Student: A tyrosine on one of the target's helices lays its ring against the binder's second helix. The target is a YchJ-like middle NTF2-like domain-containing protein from Acidobacteriota, possibly just one domain: MSRPCPCTSKKTYDRCCEPFILGKKQPQTAEQLMRSRFTAYALRKVDYLVATTDEAKRAELDPEDLASYCASIACVSLKIVATELGGPNDETGVVKFHASLQYGGKRTLHIERSTFARENGAWVYVDGETN

The starting minibinder has 66 residues: SVHERLRRMSMEGQALFHQRFRRLKRSQGLSDAQVIARFQRVMESPASGSDEEFVARAYAAVEAAQ

Here is the predicted structure of the unmutated complex.
């Protein structure tokens, strides 16, 4: 008996994002990484967020401040709307997603186009843009 | 509002903004309300570029200002 995955994939957490967050498996696609990072925001898995951020920005993140940010939002749902590359044999990938987030009781729609790359063979988040 | 503009940033950008906000409070001995008021004044200035670039310039201006 397992909870629904916070990434709203319709899988249970233990069959979706948990193995990635626990380090038992590595994301094989940019989408898997994106879903696992959304779940990590939802569950305040700040070490996972730091570890999966590209090296240039990783040192800028303070885990206590990142935990504070995660506590300030509710991650309600996620929809992957498009991908460009990001497959098992690709070195870069783009994931466009829509997320329903809640700040201070107000629900908002977050639209982001996120860029991913491999760092030592593992997918990491590089940056994102919104409209 | 300031909060609405900040939510136009990427999730990582929002996290870094949150971090910088907290650091500014500590370094200048300000309350949440005082930081928000200073930020809102700068955010109401004309701007070009992305919302993230605008917010970064606003923070730099607030940090440098009297």
């Amino acid at each position: 008996m397992s909870r629904p995955c916070p990434c709203t994939s319709k899988k249970t957490y233990d069959r979706c994002c948990e193995p990635f967050i626990l380090g038992k498996k590595q994301p094989q696609t940019a989408e898997q990484l994106m879903r696992s990072r959304f779940t990590a925001y939802a569950l305040r898995k700040v070490d996972y967020l730091v570890a999966t951020t590209d090296e240039a920005k990783r040192a800028e993140l303070d885990p206590e401040d990142l935990a504070s940010y995660c506590a300030s939002i509710a991650c309600v749902s996620l929809k992957i709307v498009a991908t460009e590359l990001g497959g098992p044999n690709d070195e870069t990938g783009v994931v466009k997603f829509h997320a329903s987030l809640q700040y201070g009781g107000k629900r908002t729609l977050h639209i982001e186009r996120s860029t991913f790359a491999r760092e030592n063979g593992a997918w990491v988040y590089v940056d994102g843009e919104t409209n | 509002s300031v909060h609405e503009r900040l939510r136009r940033m990427s999730m990582e950008g929002q996290a870094l903004f949150h971090q910088r906000f907290r650091r500014l409070k500590r370094s200048q001995g300000l309350s949440d309300a005082q930081v928000i008021a200073r930020f809102q004044r700068v955010m109401e200035s004309p701007a070009s570029g992305s919302d993230e670039e605008f917010v970064a310039r606003a923070y730099a201006a607030v940090e440098a200002a009297q």

Tutor: That is target Tyr69. All structures and binding outcomes here are computed predictions, not assay measurements. Swaps are always in the binder, and the partners they touch belong to the target.

Student: Glu12 salt-bridges Lys57 and touches Tyr125; Arg20 and Glu52 lack steady partners. Does p.Glu12Ala + p.Arg20Ser + p.Glu52Trp improve recognition?

Tutor: Yes, predicted recognition improves greatly, and these swaps carry forward. Ala12 keeps only Tyr125, while Trp52, on helix 4, covers Lys57, Glu60 and Leu61, which binder Leu16 releases. The broad ring plausibly outweighs the lost bridge, though no swap is isolated.

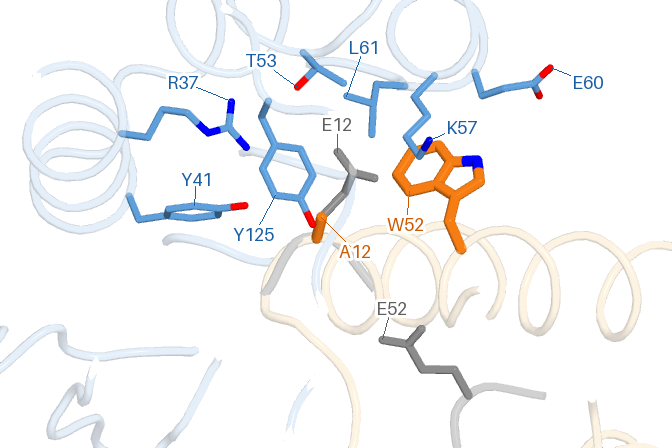
Swaps p.Glu12Ala + p.Glu52Trp, old side chains gray and new orange, with target Lys57, Glu60, Leu61 and Tyr125 blue. Dashes in these pictures mark polar contacts in a single prediction; the description keeps to bonds found in a majority of the models.

Student: On helix 2, Met11 nestles among Tyr41, Phe97, Leu101 and His110, its backbone hydrogen-bonding Glu112. Gln14 hydrogen-bonds Tyr69, and loop Ser50 bonds Asp127. Might p.Met11Pro + p.Gln14Phe + p.Ser50Arg bind more poorly?

Tutor: Yes, far poorer binding is expected, with no reliable placement. Proline lacks a backbone NH and probably cannot fill methionine's pocket.

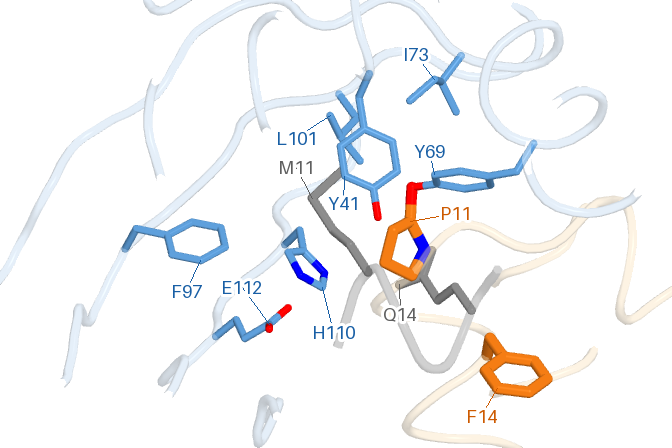
Swaps p.Met11Pro + p.Gln14Phe beside target Tyr41, Tyr69 and Phe97.

Student: Loop Ser10 touches Glu112 and Gly128, Met11 fills that pocket, and Arg22 bonds Asp65 and Ser68. Does p.Ser10Ala + p.Met11Ile + p.Arg22Tyr bind more tightly than the best design so far?

Tutor: No; predicted binding is much weaker, and the contacts are uncertain. Branched isoleucine may fit badly, and tyrosine cannot replace arginine's salt bridge.

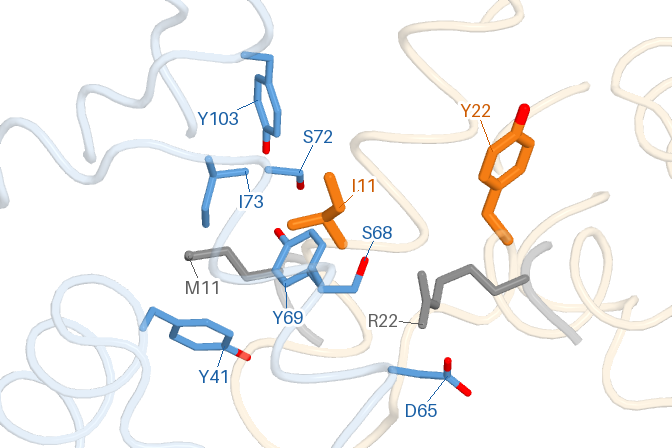
Swaps p.Met11Ile + p.Arg22Tyr, overlaid on the earlier pose, near target Tyr41, Asp65 and Ser68.

Student: Arg8's backbone bonds Thr130, Gln19 bonds the backbones of Glu60 and Asp62, and Arg26 salt-bridges Asp65. Can p.Arg8Leu + p.Gln19Phe + p.Arg26Leu out-bind the best design so far?

Tutor: No, it falls far short in the prediction, which settles on no trustworthy arrangement. Hydrophobic side chains probably suit this acidic stretch poorly.

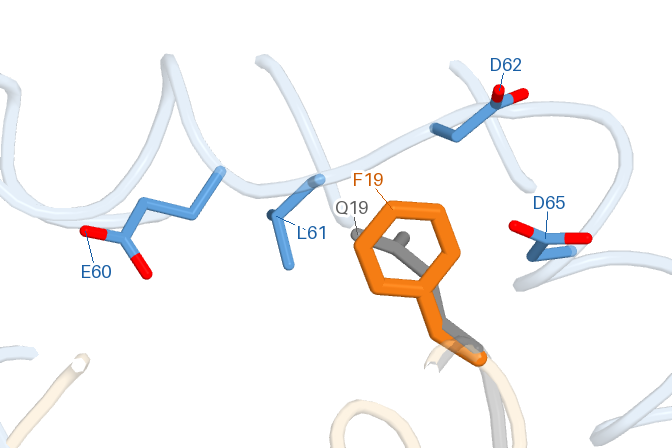
Swap p.Gln19Phe beside target Glu60, Asp62 and Asp65.

Student: Ser10 meets Glu112, Arg22 pairs with Asp65, and Ser50 bonds Asp127. Would p.Ser10Gln + p.Arg22Ile + p.Ser50Tyr improve our hit?

Tutor: No, a large predicted setback, without a dependable complex. Losing arginine's charge may hurt, as may bulkier loop residues.

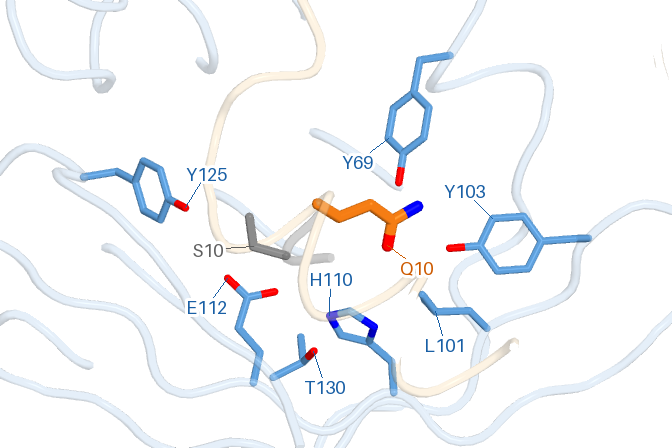
Swap p.Ser10Gln, overlaid on the earlier pose, near target His110, Glu112 and Thr130.

Student: Arg22 and Arg26 pair with Asp65, while Arg23 grazes Glu60, Asp62 and Asp65. Does p.Arg22Glu + p.Arg23Ile + p.Arg26Ile confer better recognition?

Tutor: No, computed recognition worsens sharply, and placement is unclear. Helix 2 loses positive charges and presents an acid to acids, suggesting repulsion.

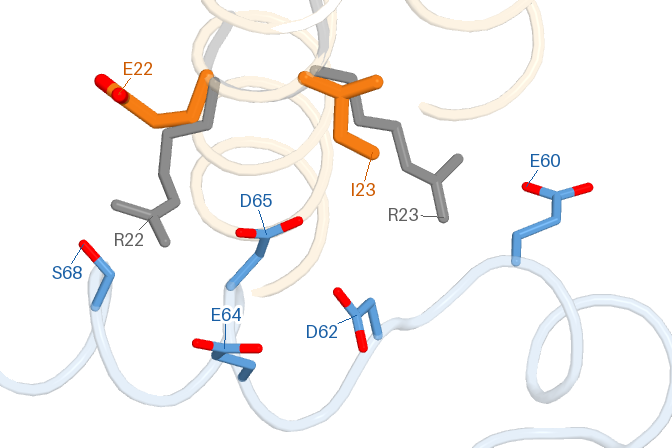
Swaps p.Arg22Glu + p.Arg23Ile beside target Asp62, Glu64 and Asp65.

Student: Arg7 has no steady partner, Ala12 touches Tyr125, and Ala15 touches Tyr69. Might p.Arg7Ala + p.Ala12Lys + p.Ala15Glu bind more poorly?

Tutor: Yes, much poorer binding is expected. Lys12 retains Tyr125, and Glu15 bonds Tyr41 while meeting Leu66 and Tyr69. Despite gains elsewhere, binder Arg8 and Ser10 lose their partners. Burying glutamate's charge may cost more than its hydrogen bond repays.

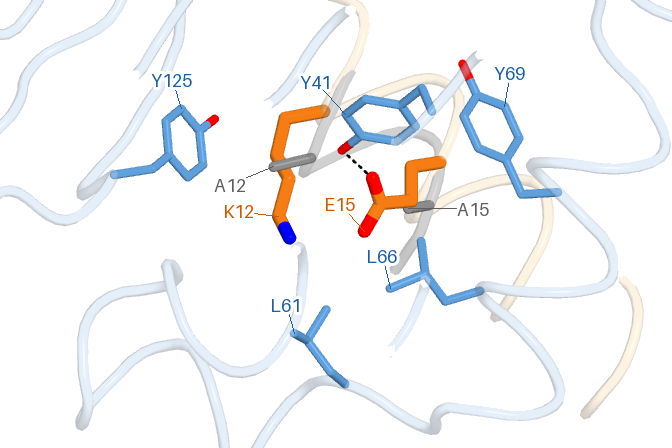
Swaps p.Ala12Lys + p.Ala15Glu beside target Tyr41, Tyr69 and Tyr125.

Student: Arg8 bonds Thr130, Ala12 meets Tyr125, and Arg23 skims the acidic stretch. Does p.Arg8Phe + p.Ala12Asn + p.Arg23Asn bind more tightly?

Tutor: No; modelled binding is far weaker, with no credible contacts to explain it. Perhaps polar asparagine sits badly against target Tyr125.

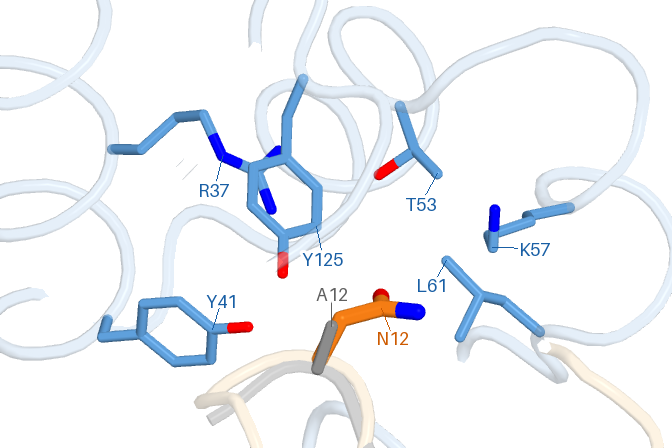
Swap p.Ala12Asn beside target Tyr41, Lys57 and Tyr125.

Student: Arg8 holds Thr130, Met11 occupies its pocket, and Trp52 covers Lys57, Glu60 and Leu61. Can p.Arg8Met + p.Met11Asn + p.Trp52Phe out-bind the best design so far?

Tutor: No, it is predicted to fall far short, its docking unresolved. Asparagine is probably too short and polar for the pocket, and phenylalanine offers less surface than tryptophan.

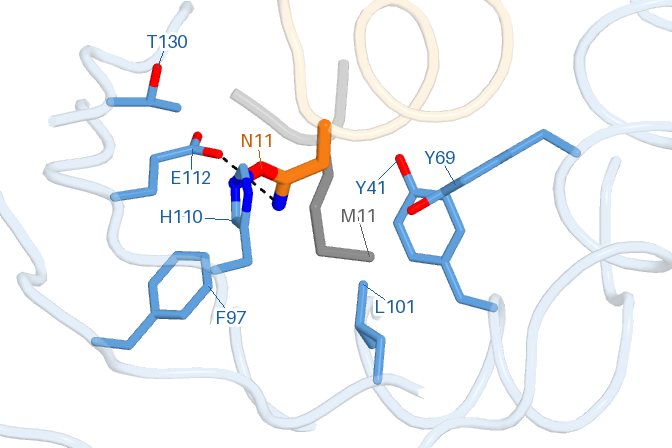
Swap p.Met11Asn beside target Tyr41, Phe97 and Leu101.

Student: Arg7 is unpartnered, while Ala12 and Ala15 rest on Tyr125 and Tyr69. Would p.Arg7Gln + p.Ala12Tyr + p.Ala15Val improve our hit?

Tutor: No, a predicted setback. Tyr12 adds Lys57 and Leu61, and Val15 adds Leu66, but binder Trp52 loses Glu60 and Leu61. The two binder rings may compete for one surface.

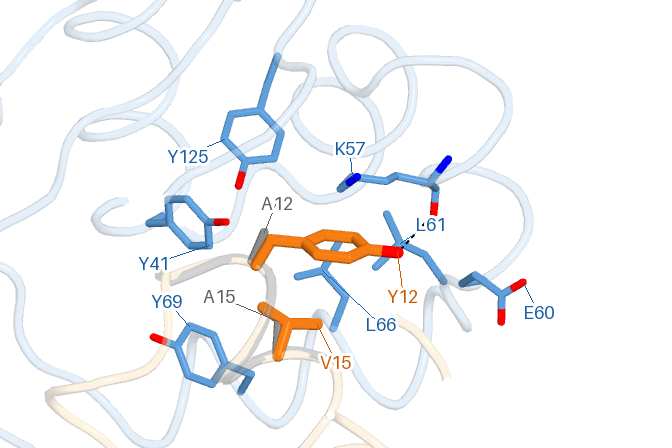
Swaps p.Ala12Tyr + p.Ala15Val beside target Lys57, Leu61 and Leu66.

Student: Ser10 meets Glu112 and Gly128, Ala12 meets Tyr125, and Asp51 brushes Gly128 and Glu129. Does p.Ser10Lys + p.Ala12Trp + p.Asp51Trp improve recognition?

Tutor: No, predicted recognition worsens greatly, and no convincing complex emerges. Every replacement is larger, so crowding is plausible.

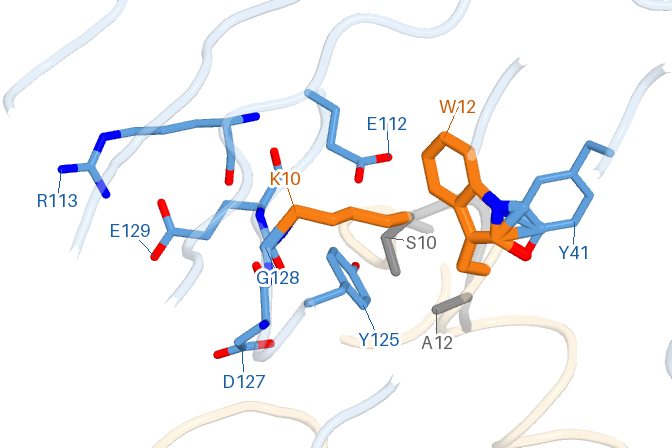
Swaps p.Ser10Lys + p.Ala12Trp beside target Glu112, Tyr125 and Gly128.

Student: Gln14 bonds Tyr69, Gln19 bonds target backbone, and Asp51 grazes Glu129. Might p.Gln14His + p.Gln19Phe + p.Asp51Gln bind more poorly?

Tutor: Yes, far poorer binding is expected, with uncertain geometry. Phenylalanine again removes Gln19's hydrogen-bonding amide, a likely contributor.

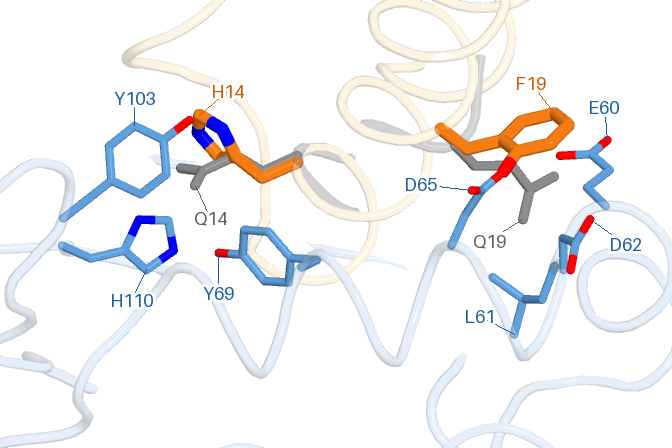
Swaps p.Gln14His + p.Gln19Phe beside target Glu60, Asp62 and Tyr69.

Student: Ser10 touches Glu112 and Gly128; Ala33 and Ala56 touch nothing steadily. Does p.Ser10Thr + p.Ala33Glu + p.Ala56Arg bind more tightly?

Tutor: Yes, tighter binding is predicted, making this the best design so far. Thr10 adds Glu129 and Thr130, Arg56 on helix 4 salt-bridges Glu60, and Glu33 remains unpartnered. The extra methyl and the complementary charge may both help.

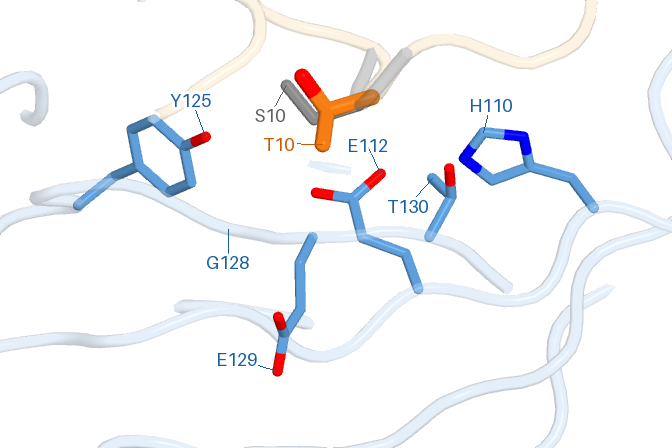
Swap p.Ser10Thr beside target Glu112, Gly128, Glu129 and Thr130.

Student: Arg7 now lies near like-charged Lys106, Met9 grazes His110 and Thr130, and Arg56 pairs with Glu60. Can p.Arg7Gln + p.Met9Asn + p.Arg56Asn out-bind that design?

Tutor: No, its computed binding falls far short. Gln7 meets Thr108 and Asn9 makes a backbone bond to His110, but Asn56 has no steady partner. The lost salt bridge may outweigh the gains.

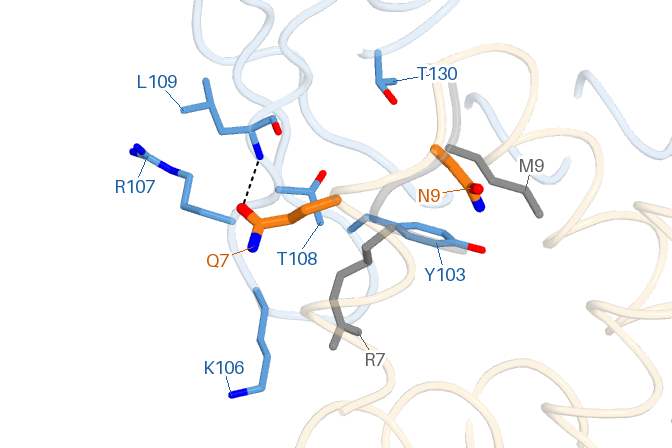
Swaps p.Arg7Gln + p.Met9Asn beside target Lys106, Thr108 and Thr130.

Student: Met9 skims His110 and Thr130; Gly13 and Glu63 lack steady partners. Would p.Met9Leu + p.Gly13Ala + p.Glu63Leu improve our hit?

Tutor: Yes, a predicted improvement, and it carries forward. These positions' contacts are unchanged and don't explain it, though binder Met11 gains packing against Phe97, and Gln14 against Tyr103. Alanine may steady helix 2 better than flexible glycine.

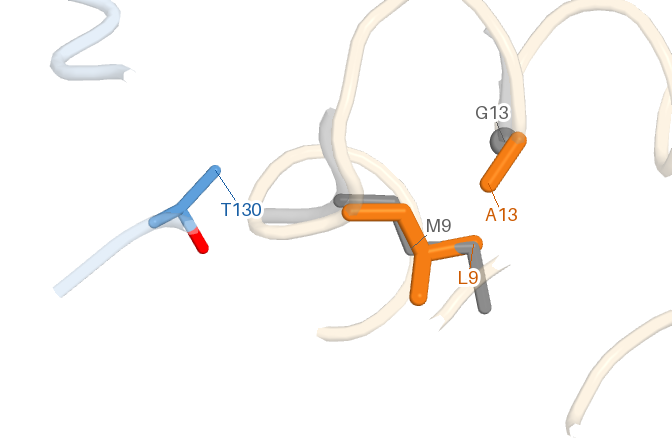
Swaps p.Met9Leu + p.Gly13Ala with target Thr130.

Student: Ala15 touches Tyr69, Gln19 bonds the backbones of Glu60 and Asp62, and Arg56 salt-bridges Glu60. Does p.Ala15Glu + p.Gln19Met + p.Arg56Leu improve recognition?

Tutor: No, modelled recognition worsens sharply. Glu15 bonds Tyr41, but Met19 merely lies against Leu61, Asp65 and Leu66, and Leu56 against Glu60. Binder Gln14 also loses its hydrogen bonds to Tyr69 and Tyr103. The new packing apparently cannot replace those polar links.

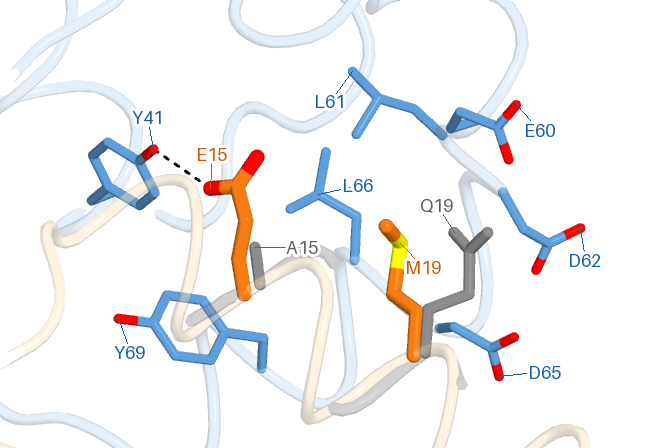
Swaps p.Ala15Glu + p.Gln19Met beside target Tyr41, Leu61, Asp65 and Tyr69.

Student: Which design is best overall?

Tutor: The one carrying p.Met9Leu + p.Ser10Thr + p.Glu12Ala + p.Gly13Ala + p.Arg20Ser + p.Ala33Glu + p.Glu52Trp + p.Ala56Arg + p.Glu63Leu. It has a confidently modelled interface and is predicted to bind far better than the start: SVHERLRRLTMAAQALFHQSFRRLKRSQGLSDEQVIARFQRVMESPASGSDWEFVRRAYAAVLAAQ

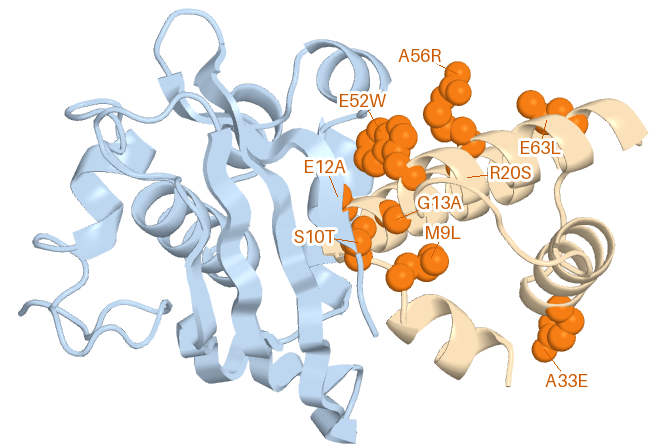
The final complex, target pale blue and binder pale orange, with side chains that differ from the start as orange spheres.

Student: What does this target want from a binder?

Tutor: The predictions favor an interface carried by helix 2. Flexible, hydrophobic Met11 fills the largely aromatic pocket, and small alanines at 12 and 15 fit against target Tyr125 and Tyr69. Polar side chains supply hydrogen bonds: Gln14 to Tyr69 and Tyr103, His18 to Ser68, and Gln19 to target backbone. Just before that helix, Arg8's backbone holds target Thr130, and compact Thr10 lies against the target's strands.

They also favor positive charge facing the target's acids, with Arg22 and Arg26 at Asp65 and Arg56 at Glu60, plus Trp52's broad ring over Lys57, Glu60 and Leu61. Because the swaps come in groups, each preference is an inference. On that basis, avoid shortening or branching Met11, adding bulk or charge at 12 and 15, making position 19 hydrophobic, or removing the salt-bridging arginines.